# Shaping a Nanobody Against an Archaeal PadR Domain

The surface this nanobody covered combined a helical face, lined with tyrosines and charged residues, with neighbouring strands rich in basic side chains. It belongs to a PadR N-terminal domain-containing transcription regulator from a Candidatus Bathyarchaeota archaeon. Every structure and effect on binding described here was computed, not measured.

Target: MYFNIIKELYKDDLLKIKMMKMSEMEEELVRGVIRNLSRLIILWILRQESRSGYNVLKEMQRLTEQKFHPGIVYPLLYELEDETFISGEWVRKNKRRIKRYTITEKGKELLNRLHRLFEFPMKEILHDFLSNKNS

Starting nanobody: QVQLQESGGGLVQAGGSLRLSCAASGITLSTYAMAWYRQTPGKQRERIAIIFPSGYTYYVDSVKGRFTISRDDAKNTMYLQMNSLIPEDTAVYYCNLIYFGEEYEEEFWGRGTQVTVSS

Co-folded model of the target and the binder:
Amino acid sequence: MYFNIIKELYKDDLLKIKMMKMSEMEEELVRGVIRNLSRLIILWILRQESRSGYNVLKEMQRLTEQKFHPGIVYPLLYELEDETFISGEWVRKNKRRIKRYTITEKGKELLNRLHRLFEFPMKEILHDFLSNKNS
Amino acid sequence: QVQLQESGGGLVQAGGSLRLSCAASGITLSTYAMAWYRQTPGKQRERIAIIFPSGYTYYVDSVKGRFTISRDDAKNTMYLQMNSLIPEDTAVYYCNLIYFGEEYEEEFWGRGTQVTVSS
């Protein structure tokens, strides 16, 4: 699933890089990066306002232009909730209910630390990756 | 009418194994996530494992590596293989079906099956 997402990201990229064969270790590394970036995106989405898990999924699709499924997004929400970076509350409507997630102060602090990381130690690395020197 | 029936519970010695089953009727499982919860007296019901239609699974840390959730959509059945059982695993185990919808989440619950792990 994550491997196909990577293929789709490069499909429309003007870099014109053919899909290279990846080893099992390389695939795990890339999946880990995507998973952690997805956690960051979820926290950022919930910092804007509280949302249901399905609405988080839809926002992730809008922001990344990638398809997501509940099997990708909800485990990430569970992990974030278990670590208390977000909290869930059931909201009832008629005879039905949906869980809404809210970022916690711990989650906001994590986002602030990550912001500082991108400003100082990671900024140079990110500039290198995004350089148009055609590396 | 949706019905979920757990089976496979019982008494087992510490270190032993059990396999729980959950048979569903009145519903087609293919679009539902399927989960196992457990509950001890005086505590809230805890989701310990979930498997999605895609095959993706998630486990809480206390059971990771010891328990395995699986599904057989053709038989409308979900399983929980429980290995290396410890007394702390003693609980009532419930199967649960979950649909994660845009407007609401739809759930169905089984009646539960007792698992008792003796030292």

Residues are numbered sequentially along each chain, not by an antibody scheme. All swaps were made in the binder, each on the best design so far.

## 1. Y58F/F100L

In CDR2, binder Y58 lay against target P75, Y78 and E79 and hydrogen-bonded to D82; in CDR3, F100 rested on target Y74. Introducing Y58F/F100L gave far looser predicted binding than the starting design. No reliable pose emerged, so the contacts could not explain the loss.

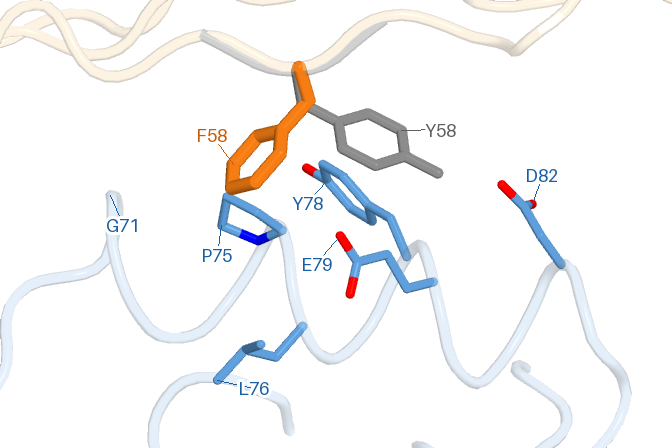
Y58F, laid onto the earlier design's pose near target P75, Y78, E79 and D82, with the old side chain gray, the new one orange and target residues blue. Dashes in these pictures mark polar contacts in a single prediction; the text follows the consensus of the predictions, so the two can differ.

## 2. Y58I

The same tyrosine alone became isoleucine. This variant's predicted binding was stronger, and Y58I was carried forward. I58 kept contact with target P75 and E79, while binder R47 gained a salt bridge to target D82 and binder Y56 a hydrogen bond to target E79. The smaller side chain may have let its neighbours reach these acids, although contacts with target P70 and G71 were lost.

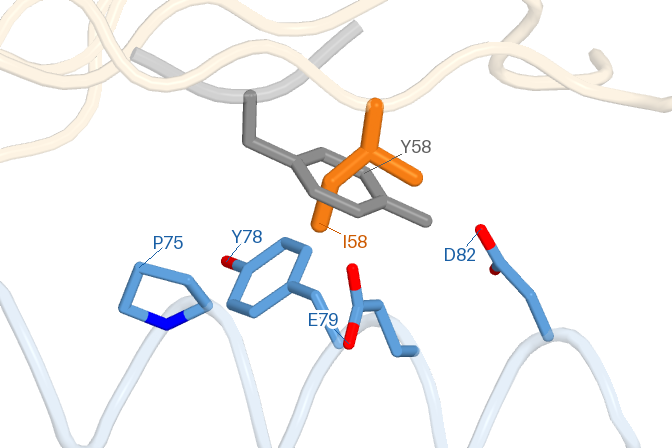
Y58I beside target P75, Y78, E79 and D82.

## 3. F52W/Y56K

Binder F52 touched target Y74, P75 and Y78, while Y56 touched P75 and hydrogen-bonded to R35 and E79. With F52W/Y56K, the binder was predicted to be far weaker than the best design so far. W52 kept all three partners, but K56 retained only P75. Lost hydrogen bonds and a positive charge near target R35 may have hurt, though the larger ring could also have contributed.

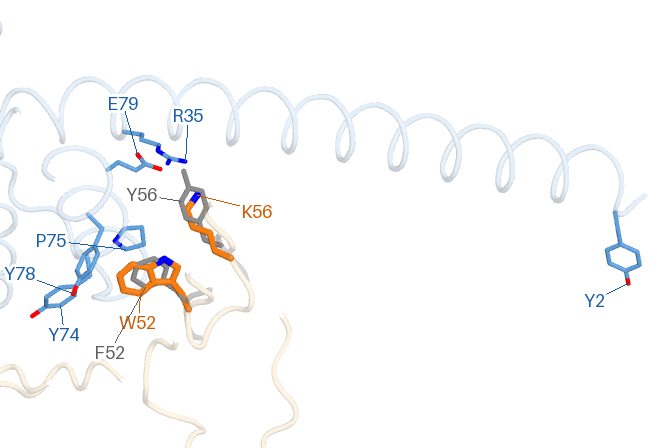
F52W and Y56K with target R35, Y74, P75, Y78 and E79.

## 4. S54E/F100L

Binder S54 grazed target G71, and F100 now lay against both Y74 and Y78. Once S54E/F100L was introduced, predicted binding became much weaker. E54 hydrogen-bonded to target H69, but L100 no longer reached Y78. Losing a flat ring against the two tyrosines was a plausible, though not isolated, cause.

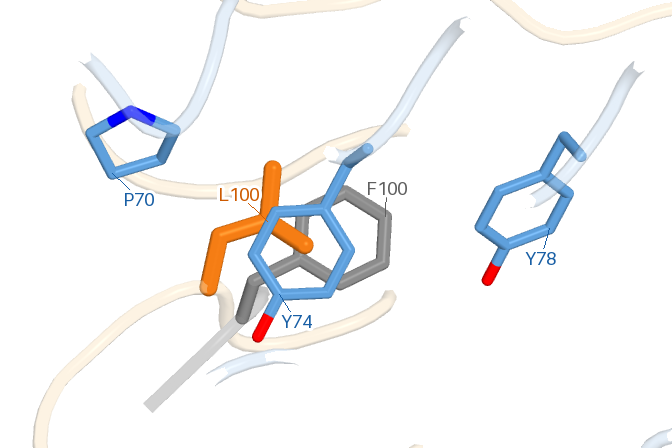
F100L near target P70, Y74 and Y78.

## 5. F100V/E102M

Here F100 gave up its ring to valine, and binder E102, which rested on target Y54, became methionine. The pair loosened predicted binding greatly. V100 reached only target Y74, M102 made glancing contacts, and binder E107 lost its salt bridge to target R97. Together the swaps appeared to unseat part of CDR3.

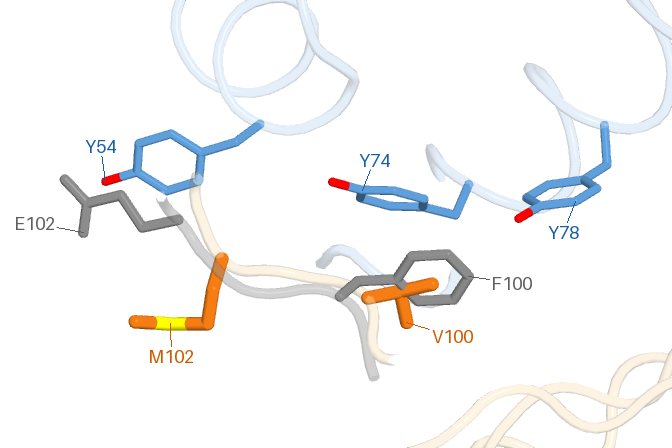
F100V and E102M with target Y54, Y74 and Y78.

## 6. I58A/Y104R

Binder I58 contacted target P75 and E79, and Y104 leaned on target R96. The I58A/Y104R variant's predicted binding was far below that of the best design so far. Without a dependable pose, the cause remained uncertain: alanine offers little packing surface, and an arginine could be repelled by target R96.

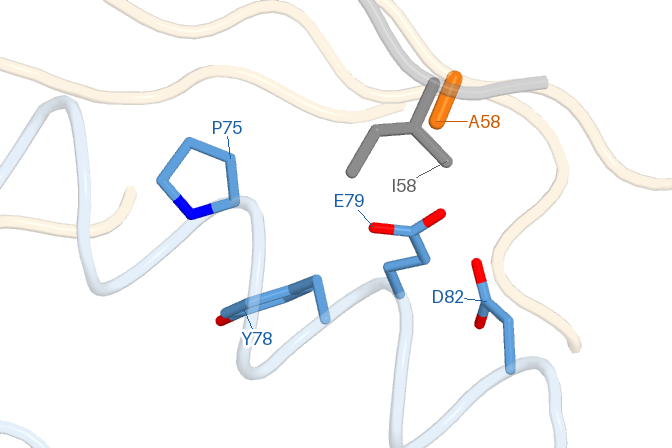
I58A near target P75, Y78, E79 and D82.

## 7. Y56I/I58R

These swaps replaced binder Y56, the hydrogen-bond partner of target R35 and E79, and I58, which touched P75 and E79. The resulting binder was predicted to be comparable and was not kept. I56 touched only P75, while R58 formed salt bridges with target E79 and D82. The new charge pairs may have offset the lost hydrogen bonds.

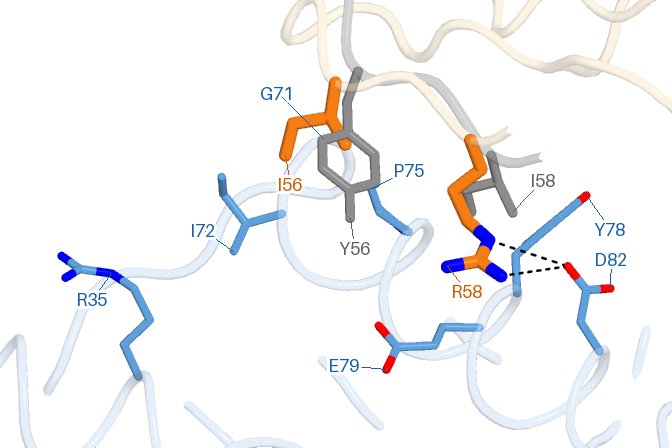
Y56I and I58R with target R35, P75, Y78, E79 and D82.

## 8. I50R/F100Y

Binder I50 and F100 both contacted target Y78, and F100 also met Y74. With I50R/F100Y in place, the nanobody became a far weaker binder in the prediction. No trustworthy pose was found. Burying a charge at position 50 could be costly, but the pair could not establish this.

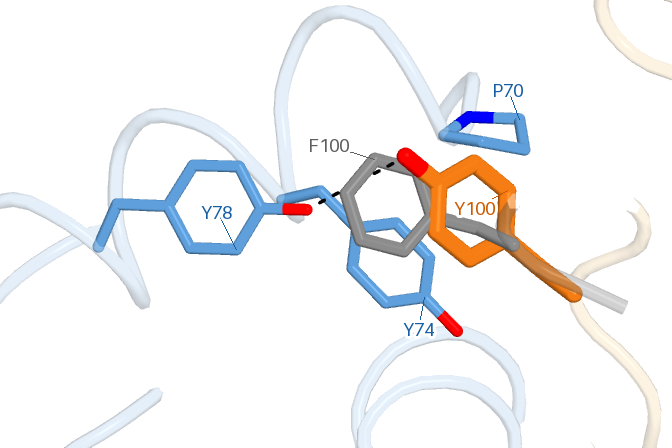
F100Y near target P70, Y74 and Y78.

## 9. F100Y

Alone, F100Y added a hydroxyl to the ring lying against target Y74 and Y78. Predicted binding loosened. Y100 kept both contacts and even hydrogen-bonded to Y78, so the contacts did not explain the decline. It was smaller than in variant 8, suggesting that I50R had done additional harm there.

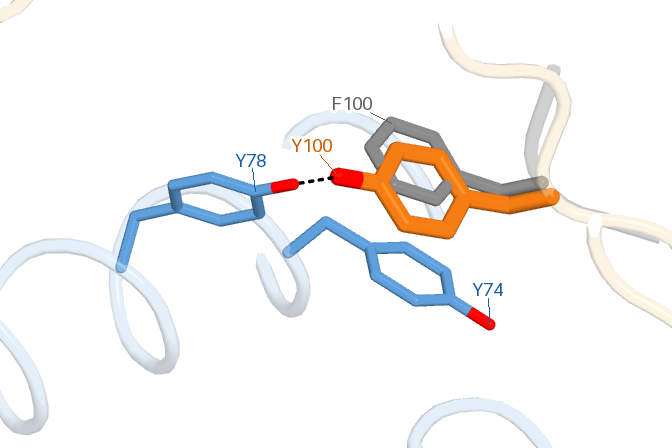
F100Y with target Y74 and Y78.

## 10. E105F

Binder E105 lay against target W90 and I98 and shared a backbone-to-backbone hydrogen bond with R97. The E105F variant's predicted binding was far weaker. Of those partners, F105 kept only W90. A rigid, uncharged ring probably suited these basic strands less well than a flexible glutamate.

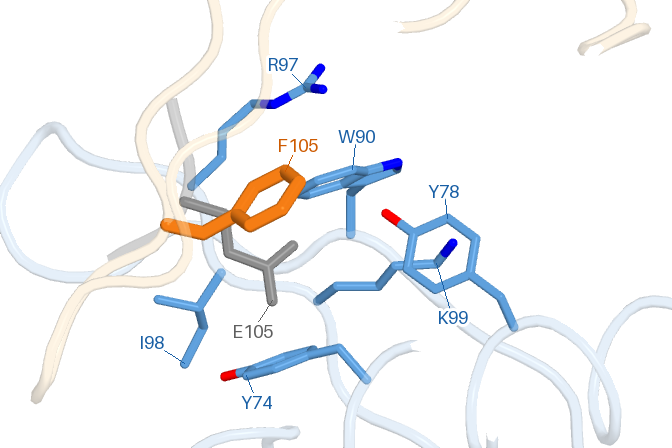
E105F among target W90, R97, I98 and K99.

## 11. G101A

Binder G101 only brushed target Y54, Y74 and I98. Carrying G101A, the binder was predicted to be much weaker. A101 skimmed only Y54, and binder E105 lost contact with target I98. The loop may have needed glycine's backbone freedom, or lacked room for even a methyl group.

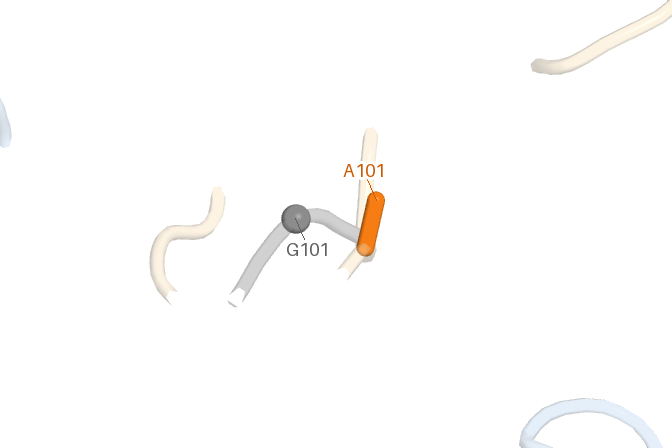
G101A, with no target residue close enough to be drawn.

## 12. E105G

This swap removed the binder side chain that met target W90 and I98. Once it was introduced, predicted binding weakened, though less than with E105F. G105 preserved the backbone bond to target R97 but lost both packing contacts, and binder F100 slipped off target Y78. The glutamate side chain apparently helped to position CDR3.

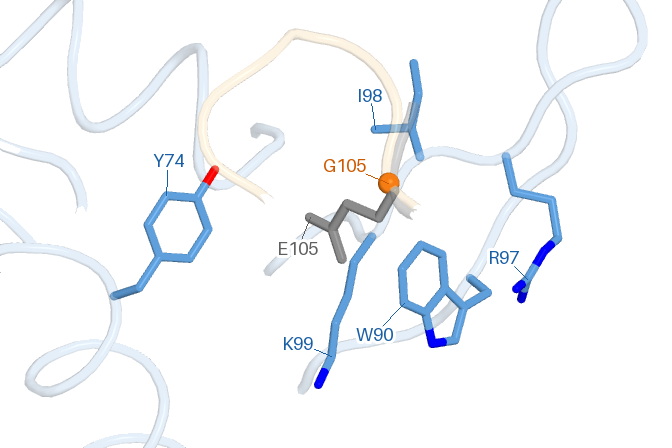
E105G near target W90, R97, I98 and K99.

## 13. P53Q/F100H

Binder P53 had no persistent target contact, while F100 rested on target Y74 and Y78. Introducing P53Q/F100H tightened predicted binding, and both swaps were carried forward. H100 kept both tyrosine contacts and hydrogen-bonded to Y78; Q53 found no lasting partner. Since Y100 had made a similar bond without benefit, that bond was a doubtful explanation. Replacing proline might instead have relaxed CDR2.

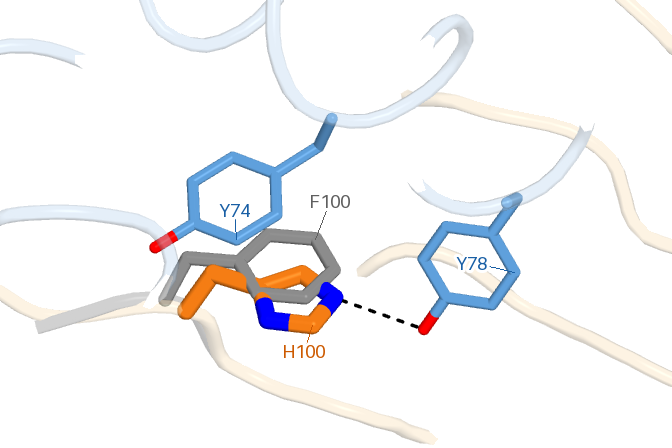
F100H with target Y74 and Y78.

## 14. E103D/E105F

Binder E103 grazed target I98, while E105 touched W90 and I98 and hydrogen-bonded to the backbones of R97 and K99. The E103D/E105F variant's predicted binding was weaker than that of the best design so far. D103 remained peripheral; F105 held on to W90 and R97 but lost I98 and K99. This echoed variant 10, again suggesting a poor fit for phenylalanine.

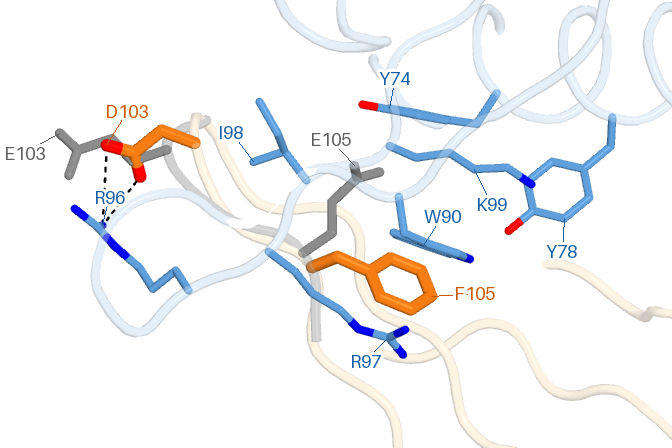
E103D and E105F with target W90, R96, R97, I98 and K99.

## 15. S54L/Y56D

Binder S54 had no lasting contact, and Y56 touched target P75 and hydrogen-bonded to E79. With S54L/Y56D, the binder was predicted to be stronger, and both swaps were kept. L54 settled against target H69, G71 and I72, and D56 formed a salt bridge with target R35. Binder Q53 now reached target H69 and G71 as well. Broader packing and the charge pair could each have helped.

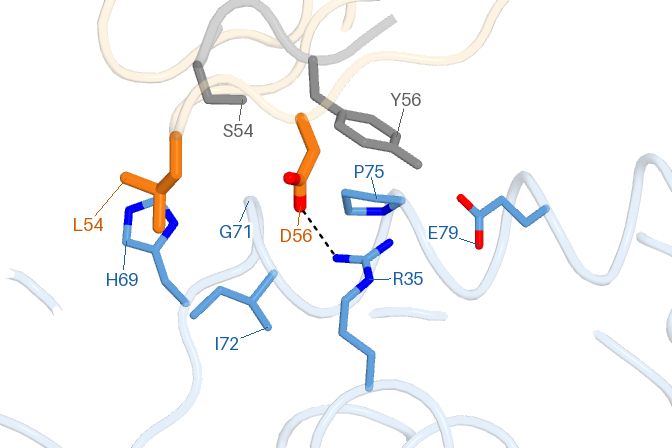
S54L and Y56D with target R35, H69, G71, I72, P75 and E79.

## 16. L54T

Binder L54, which covered target H69, G71 and I72, was shortened to threonine. The nanobody became a weaker binder in the prediction. T54 touched only G71, binder Q53 lost its contacts, and D56 left target P75. Leucine's nonpolar reach therefore seemed to steady this part of CDR2.

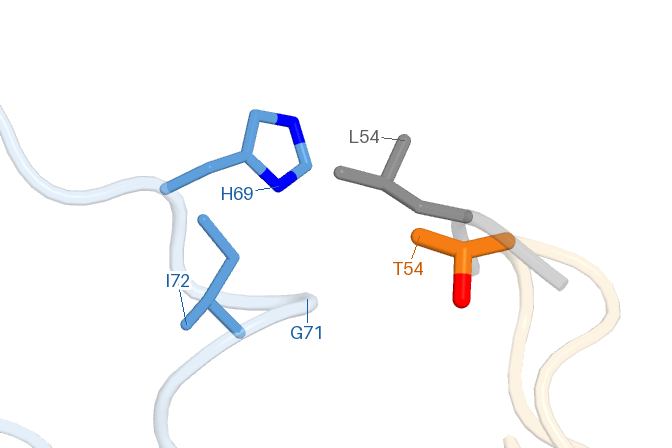
L54T near target H69, G71 and I72.

## 17. H100F

Binder H100, which touched target Y74 and Y78 and hydrogen-bonded to the latter, was returned to phenylalanine. Predicted binding held steady, and histidine was retained. F100 kept both packing contacts without the hydrogen bond, so that bond appeared dispensable. This pointed to P53Q as the likelier source of the gain in variant 13, although the surrounding design had since changed.

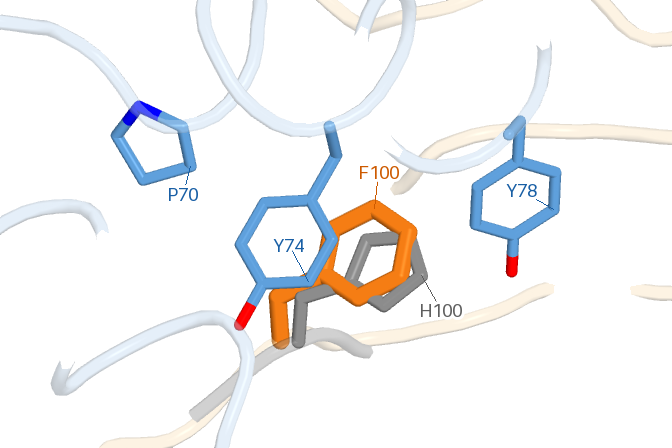
H100F near target P70, Y74 and Y78.

## The resulting design

The best design overall was variant 15, carrying P53Q/S54L/Y56D/Y58I/F100H. Its interface was modelled with confidence, and its predicted binding was far stronger than that of the starting nanobody.

Final nanobody: QVQLQESGGGLVQAGGSLRLSCAASGITLSTYAMAWYRQTPGKQRERIAIIFQLGDTIYVDSVKGRFTISRDDAKNTMYLQMNSLIPEDTAVYYCNLIYHGEEYEEEFWGRGTQVTVSS

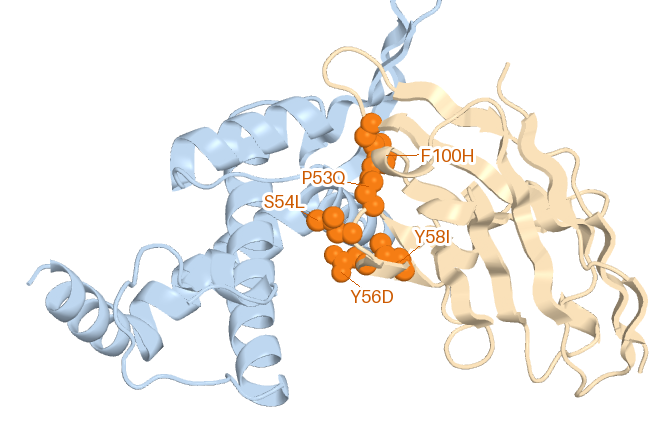
The whole final complex, with the target pale blue, the binder pale orange and side chains that differ from the start as orange spheres.

## What this target wants from a binder

On the helical face, the predictions favored nonpolar and ring-shaped side chains over target Y74, P75 and Y78, supplied by binder I50, F52, I58 and H100. Isoleucine outperformed tyrosine at binder position 58. Histidine and phenylalanine served about equally at 100, whereas tyrosine did worse; leucine and valine appeared there only in unsuccessful pairs.

Around this core, the predictions favored leucine over threonine at binder position 54, reaching target H69, G71 and I72, and probably glutamine over proline at 53. Complementary charges ringed the final model: binder R47 with target D82, binder D56 with target R35, binder E102 with target K58, and binder E107 with target R97. None of these pairs was tested in isolation.

Along the strands, the predictions favored leaving CDR3 intact, with glycine at 101, glutamate at 105 and Y104 against target R96. They argued against alanine at 101, against phenylalanine or glycine at 105 and, more tentatively, against positive charges at binder positions 50, 56 and 104.